# Designing a minibinder against chorismate mutase

The target is chorismate mutase from Actinomycetes.

Target sequence: MFGNETARRSTVILAVPLAALTVGGTQAMAASEKTVTDTAGHAFGRLGPLSDLVVERLRVGDRVAASKFGTDKPIDDPAREEQELASVRTRAFALGLDPERTAAFFSDQITASKVVQRGLFDRWTAHPEQAPTTRPDLTEIRAELDELTTSLLTELAATNDAREPGAPCRVDVLEAQISADVVDHLDELHRTALRTALQSLC

Starting binder sequence: SKEEEMKQILLDLHDVVDRLVEEGNEKAAEIQMKIASNASEENLTREILQEILDMAKEVQGEGSEALSEAIEKLDEYIKSLA

This is the structural model for those sequences.
Amino acid sequence: MFGNETARRSTVILAVPLAALTVGGTQAMAASEKTVTDTAGHAFGRLGPLSDLVVERLRVGDRVAASKFGTDKPIDDPAREEQELASVRTRAFALGLDPERTAAFFSDQITASKVVQRGLFDRWTAHPEQAPTTRPDLTEIRAELDELTTSLLTELAATNDAREPGAPCRVDVLEAQISADVVDHLDELHRTALRTALQSLC
Amino acid sequence: SKEEEMKQILLDLHDVVDRLVEEGNEKAAEIQMKIASNASEENLTREILQEILDMAKEVQGEGSEALSEAIEKLDEYIKSLA
């Protein structure tokens, strides 16, 4: 049995490409033809690649939670968070991005990661049989986060014009968010975190 | 452009002190915070750039040859504003 797989495949593929068709001229060329071939793991639209990177960062949060659960290590690390935000402000400035908007976006990434981590702690506390059996190495995770920070900054620079505040940006974010949710099979916790992660993008 | 040169110099300076910051060097962390808190063209006056340069020189002996090169580039940039 395919469970949600058949319904998800038929409904999501048709809805997302057809939603692009119903929006008309601005999305018709890119959405209708690319979304059929790109639905195999990629969010849709101009902000799709950015949303894919955000989901990847949220999944790193799963491993951070697994590393910390059952230890004295806190979820909050204000000194490291402030250092990361300072770094992204400087790097955004050098890339021609608005440092304040970029810092707000990364602050949202940190907040969204904490949403995931706290939610997983609650889930594993209530359901110990679901708790992780391995403890990922935080040092390796932090190196991976550094690489994701670079990739996110690159994609923010590439989409800077598409992210002018306003309704077109908000529509593009919604398209990317909904398609990423479906393509990555997000549960409620990660769906909520993704909304948080994208809230300052426009 | 001179603005793009300034941005690259400050980014290089931020990057070359990263290891010192990771090792717990508080003065190196203050350099990164000073750059980040002033990261706009209107805030990066000659006076602010000079303060950043002076802070960088305080950790020069603890840093790499790349830090010495970044310091030299910033010093030359500031002199070009006169």

All structures and outcomes here come from computational prediction and scoring of the interface, and none is confirmed by experiment.

## The periphery and helix 1

What does E23D/E30A do to the starting binder? It brings a predicted gain, and this candidate becomes the current lead. One replacement shortens an acidic side chain in helix 1, and the other removes a charge from helix 2. Neither position keeps steady contact with the target before or after, so the contacts do not explain the gain.

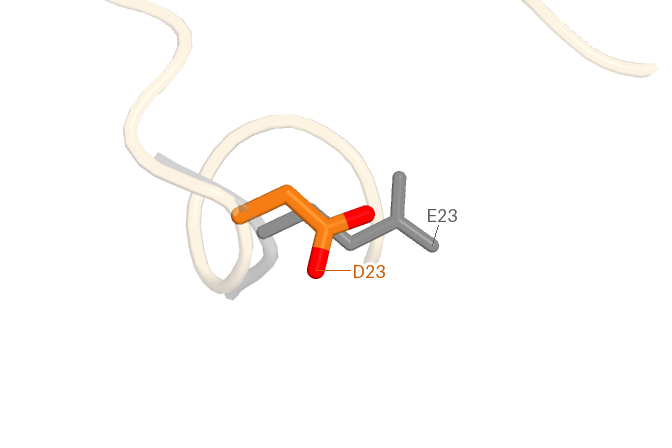
E23D has no target residue near enough to draw; close-ups show the old side chain in gray, the new one in orange and target residues in blue. Dashes in these pictures mark polar contacts in a single prediction; some don't hold up in repeat predictions, and the text doesn't count them.

How does K7R/E41K compare? It underperforms in silico and is dropped. In helix 1, arginine lies against target F93 and A94 just as lysine does. In the binder's loop, E41 rests against F93, while K41 hardly reaches it. That reduced packing may be the cost, though the two replacements are not tested separately.

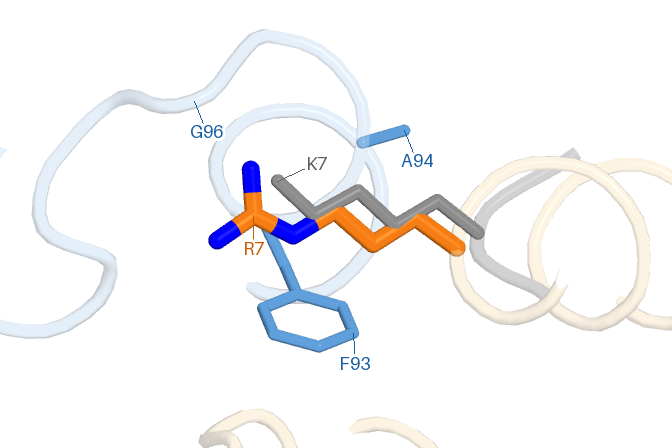
K7R beside target F93, A94 and G96.

What happens with L11A/H14F, both in helix 1? The candidate is predicted to bind much more weakly. Binder L11 sits against target R91 and A94, whereas alanine only grazes T90 and A94. Phenylalanine gives up the hydrogen bond from H14 to target S87, but keeps the packing against S87 and T90 and adds A86. Losing either the leucine's bulk or the hydrogen bond could matter.

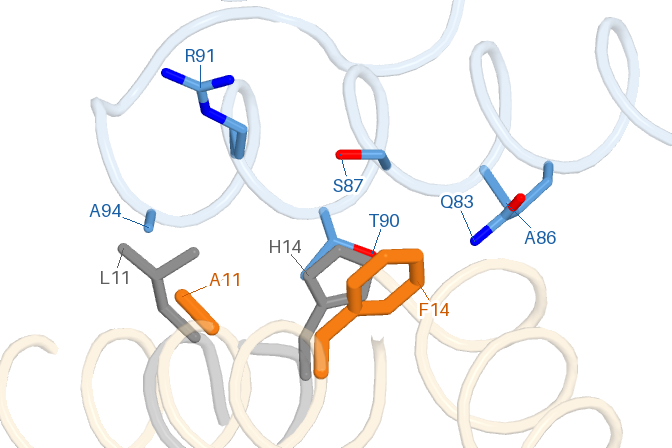
L11A/H14F with target A86, S87, T90, R91 and A94.

## Around the end of helix 2

Does K7V/A36T change the prediction? Yes, it causes a large predicted loss. In the current lead, K7 meets target F93 and A94, and A36 in helix 2 sits against target A86. The candidate cannot be placed reliably, so its contacts are unknown. Both new side chains branch close to the backbone, which tends to suit helices poorly, and threonine may also crowd A86.

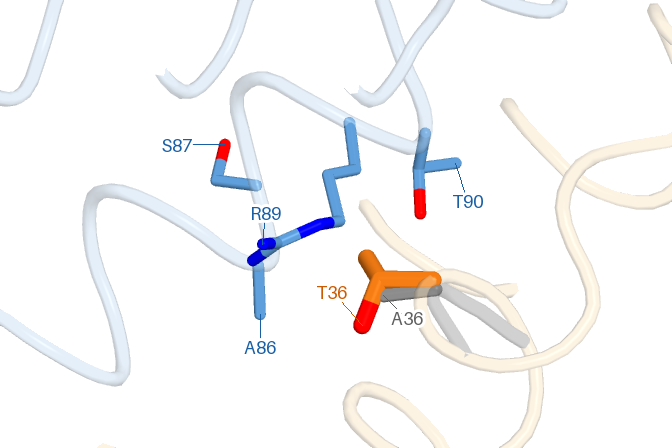
A36T, laid onto the earlier design's pose, near target A86, S87, R89 and T90.

What about L11G/A36I/S40D? It is far inferior by the score, and its position on the target is uncertain. Glycine removes the side chain that meets target R91 and A94, isoleucine adds bulk opposite A86, and aspartate puts a charge where the loop brushes F93. Each is a plausible liability, but none can be singled out.

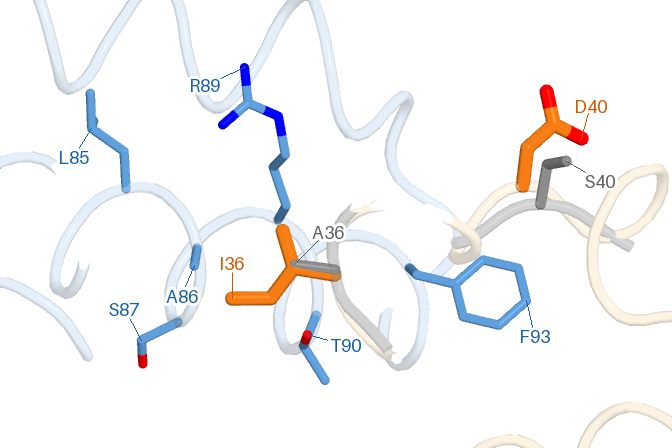
A36I/S40D, superimposed on the earlier design's pose, with target A86, R89, T90 and F93.

How does the binder respond to K7F/A39I? The pair is predicted to diminish binding sharply, and no dependable arrangement emerges. In the current lead, K7 and loop residue A39 both touch target F93. Larger nonpolar groups can suit an aromatic neighbor, but only if they fit, and these may lack the room.

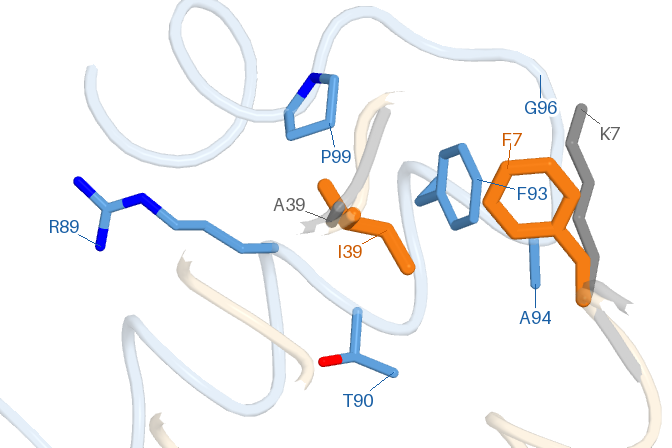
K7F/A39I, laid onto the earlier design's pose, around target R89, F93 and A94.

What comes of H14F/A36G? It yields a large predicted gain and becomes the current lead. Binder F14 covers target A86, S87 and T90, giving up histidine's hydrogen bond to S87. Where A36 presses against A86, G36 only skims A86, R89 and T90. Binder K7 also gains a hydrogen bond to the backbone of target F93.

F14 reaches the same residues in L11A/H14F, so its companion replacement matters. Glycine may make room for the ring and the target helix, or L11A may mask a benefit of phenylalanine in the earlier candidate.

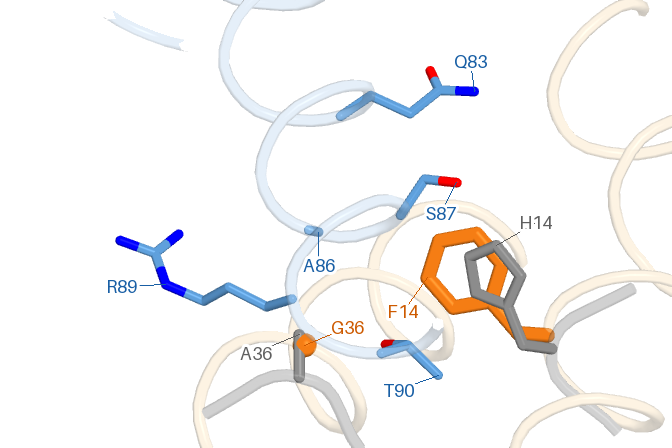
H14F/A36G facing target A86, S87, R89 and T90.

Where does V21R/G36E leave the design? It falls far below the current lead in silico, with no trustworthy placement. Binder V21 in helix 1 lightly touches target Q83, and G36 lies close to A86, R89 and T90. Both become long and charged. Every candidate so far that enlarges position 36 fares badly, which suggests tight space, although each carries other replacements too.

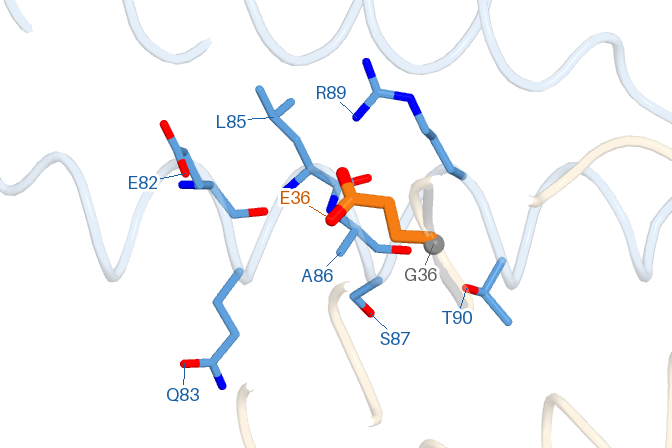
G36E, superimposed on the earlier design's pose, near target E82, A86, R89 and T90.

## The flanks at target E82 and F93

What is the effect of L10M/M33L/E41V? The trio is predicted to boost binding and is carried forward as the current lead. Position 10 in helix 1 still just brushes target T90. In helix 2, L33 keeps methionine's contacts with E82 and Q83 but loses A86, and V41 takes over glutamate's contact with F93.

Binder K7 loses its hydrogen bond, and L11 its contact with target R91. The contacts therefore offer no clear reason for the gain, and no single replacement can take the credit.

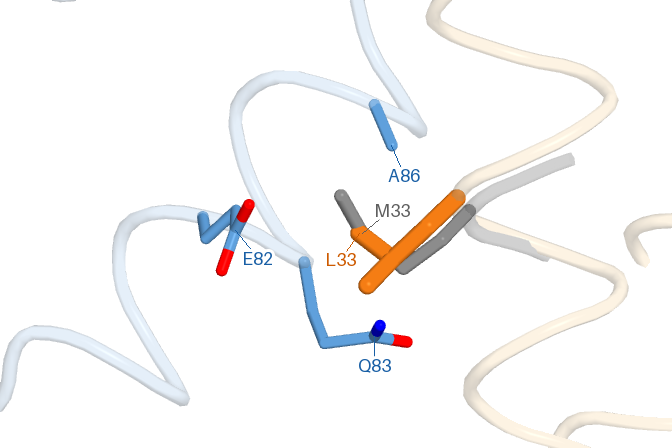
M33L next to target E82, Q83 and A86.

How does L33Y/V41A fare? It is predicted to bind more weakly. Despite its size, tyrosine makes no lasting contact where leucine meets target E82 and Q83, and alanine retains little of valine's contact with F93. Binder L11 regains target R91, but this apparently does not offset thinner packing on both flanks.

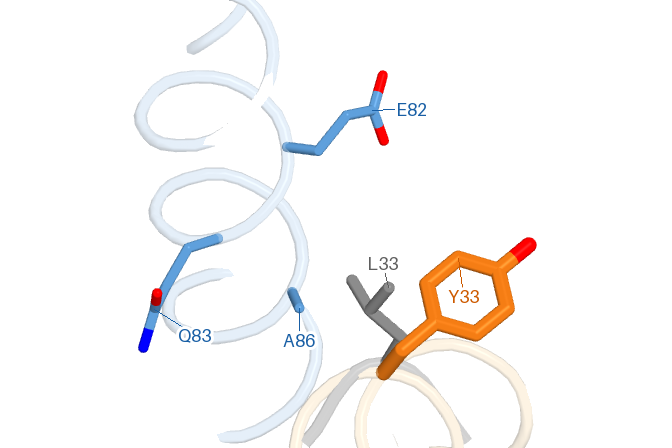
L33Y with target E82, Q83 and A86.

What follows from Q32M/A39V/Q50E? A large predicted loss follows, and the binding geometry is unresolved. In the current lead, Q32 in helix 2 grazes target Q83 and A86, while Q50 in helix 3 has no steady partner on the target. A39 nestles against target R89 and F93, which makes the bulkier valine a reasonable but unproven suspect.

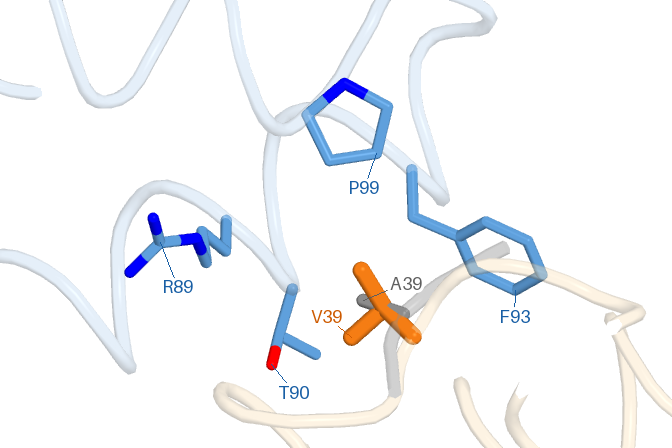
A39V among target R89, T90, F93 and P99.

Does L11V/L33K/V41P make a difference? It does, proving inferior by the score. Binder K33 trades leucine's packing for a salt bridge with target E82, P41 maintains contact with F93, and Q32 settles against Q83. However, V11 only skims T90, R91 and A94, where leucine rests firmly on A94, and binder F14 loses T90. The new charge pair seems insufficient to make up for the lost packing.

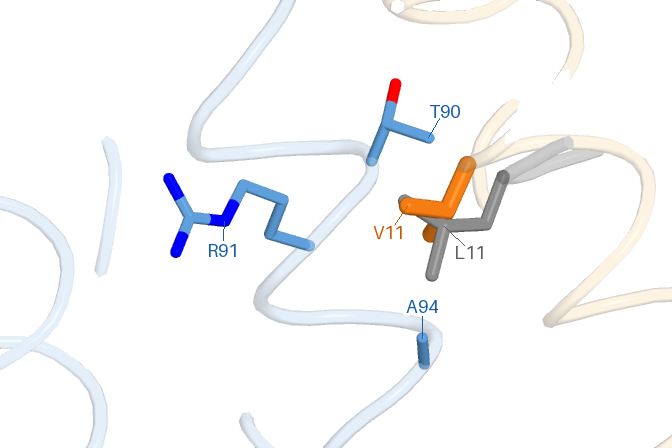
L11V opposite target T90, R91 and A94.

And M10V/V41E? Predicted binding is essentially unchanged, so the current lead stays. Binder V10 rests against target F93 in place of methionine's faint contact with T90, and E41 meets F93 as valine does. Unless the two effects cancel, position 41 accepts either residue, perhaps because glutamate's carbon stem can also lie against the ring.

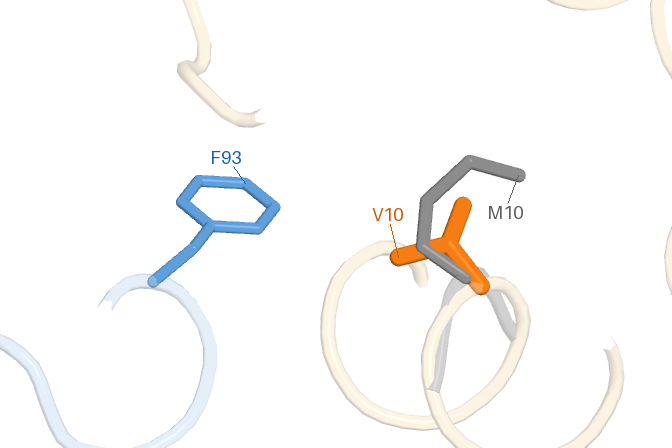
M10V beside target F93.

## The loop after helix 2

What does A39G/S40A do in the loop? It is predicted to weaken binding greatly, leaving no reliable model of the complex. Glycine removes the methyl group that meets target R89 and F93, while alanine removes serine's hydroxyl at the edge of F93. Lost packing or a more flexible loop could be responsible.

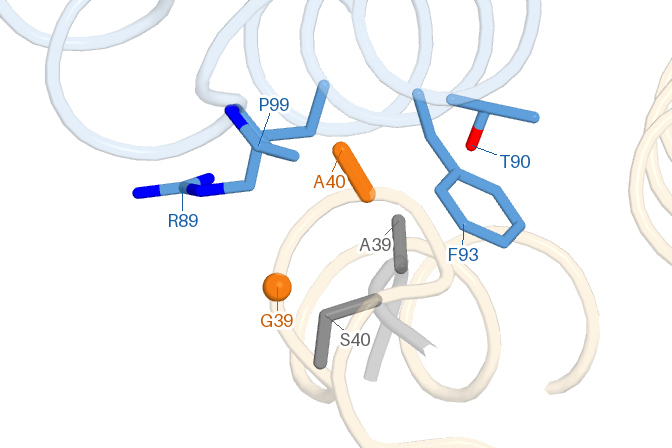
A39G/S40A, laid onto the earlier design's pose, near target R89, F93 and P99.

How do the aromatic replacements A39Y/L44W perform? They underperform by a wide margin in silico, and their contacts cannot be assigned with confidence. Binder A39 and L44 already lie against target F93, so two large rings may overfill the space around it.

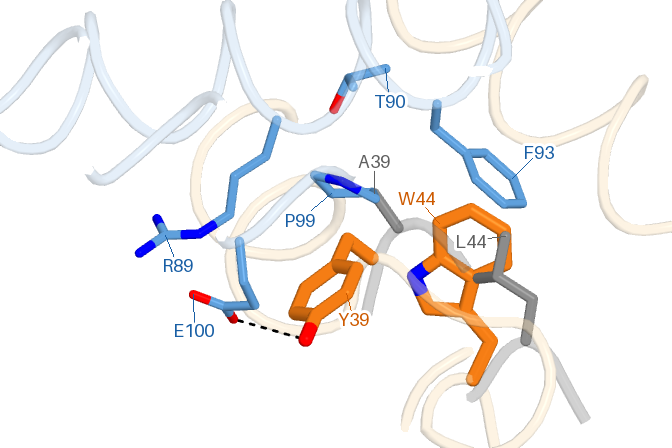
A39Y/L44W with target R89, F93, P99 and E100.

What is the result of V21S/A39M? The candidate is predicted to bind far more weakly and has no well-defined placement. Serine replaces a valine that scarcely touches target Q83, while methionine lengthens the side chain facing R89 and F93. Methionine is flexible and unbranched, so size alone may be a problem at position 39, though V21S could contribute.

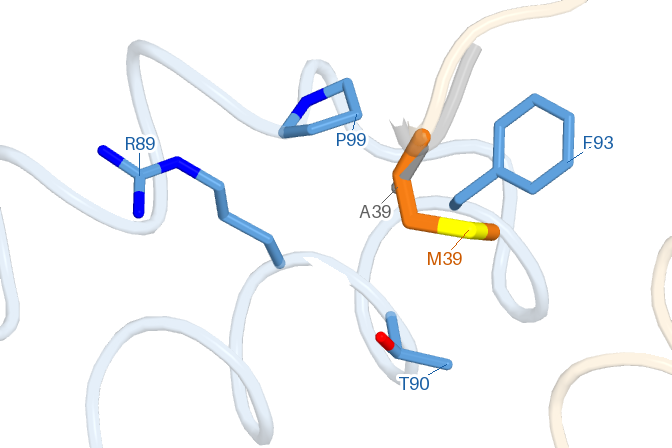
A39M near target R89, T90, F93 and P99.

How does F14N/S40W compare with the current lead? It shows a predicted loss and is set aside. Binder N14 forms a hydrogen bond with target S87 and touches S87 and T90, but lacks phenylalanine's contact with A86. W40 reaches target P99, whereas serine only brushes F93.

Binder L11 and V21 gain packing against target R91 and Q83, respectively, while binder E22 comes near the similarly charged target D146. The missing phenyl ring or this repulsion may outweigh the added contacts.

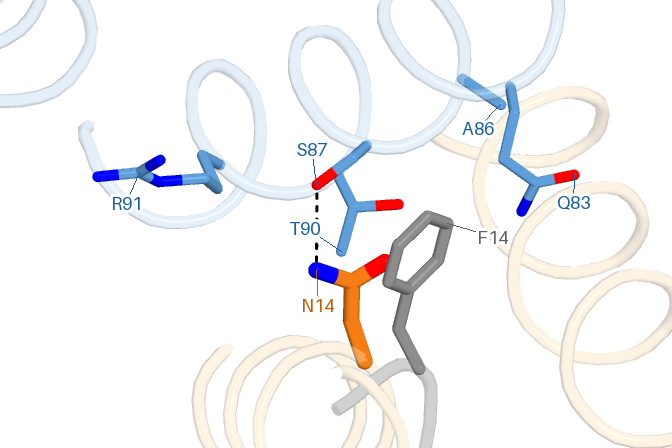
F14N facing target A86, S87 and T90.

## The interface as a whole

The best design by the score carries L10M/H14F/E23D/E30A/M33L/A36G/E41V. Its interface is modelled with confidence, and it is predicted to bind much more tightly than the starting binder.

Final binder sequence: SKEEEMKQIMLDLFDVVDRLVEDGNEKAAAIQLKIGSNASVENLTREILQEILDMAKEVQGEGSEALSEAIEKLDEYIKSLA

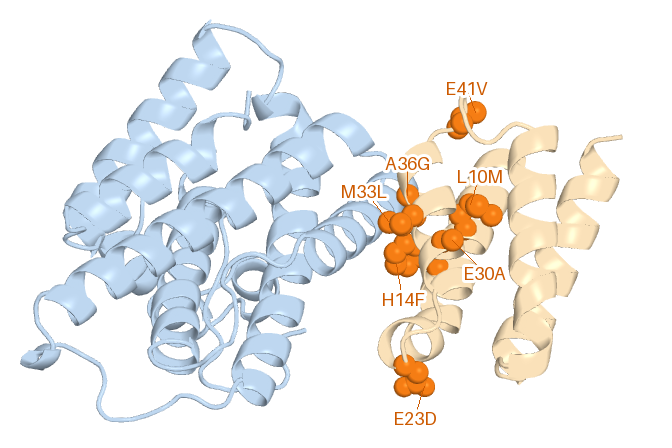
The final complex, with the target in pale blue, the binder in pale orange and side chains that differ from the start as orange spheres.

The predictions favor a close, largely nonpolar fit along the target helix from E82 to A94. In the middle, the binder's aromatic F14 covers A86, S87 and T90, with I35 also against T90 and a tiny G36 alongside. At one end, L33 meets target E82 and Q83. At the other, the long side chains of K7 and L11 reach A94, while K7, A39, V41 and L44 surround F93. Position 41 appears fairly tolerant as long as it stays against that ring.

The predictions disfavor shortening L11, adding bulk at position 36, and replacing A39 with anything tried, larger or smaller. Candidates that gain a salt bridge or hydrogen bond while giving up packing at F14 also score lower. Because every candidate combines replacements, these preferences are inferences, but together they favor preserving side chains that reach the target and keeping residues small where the two chains come close.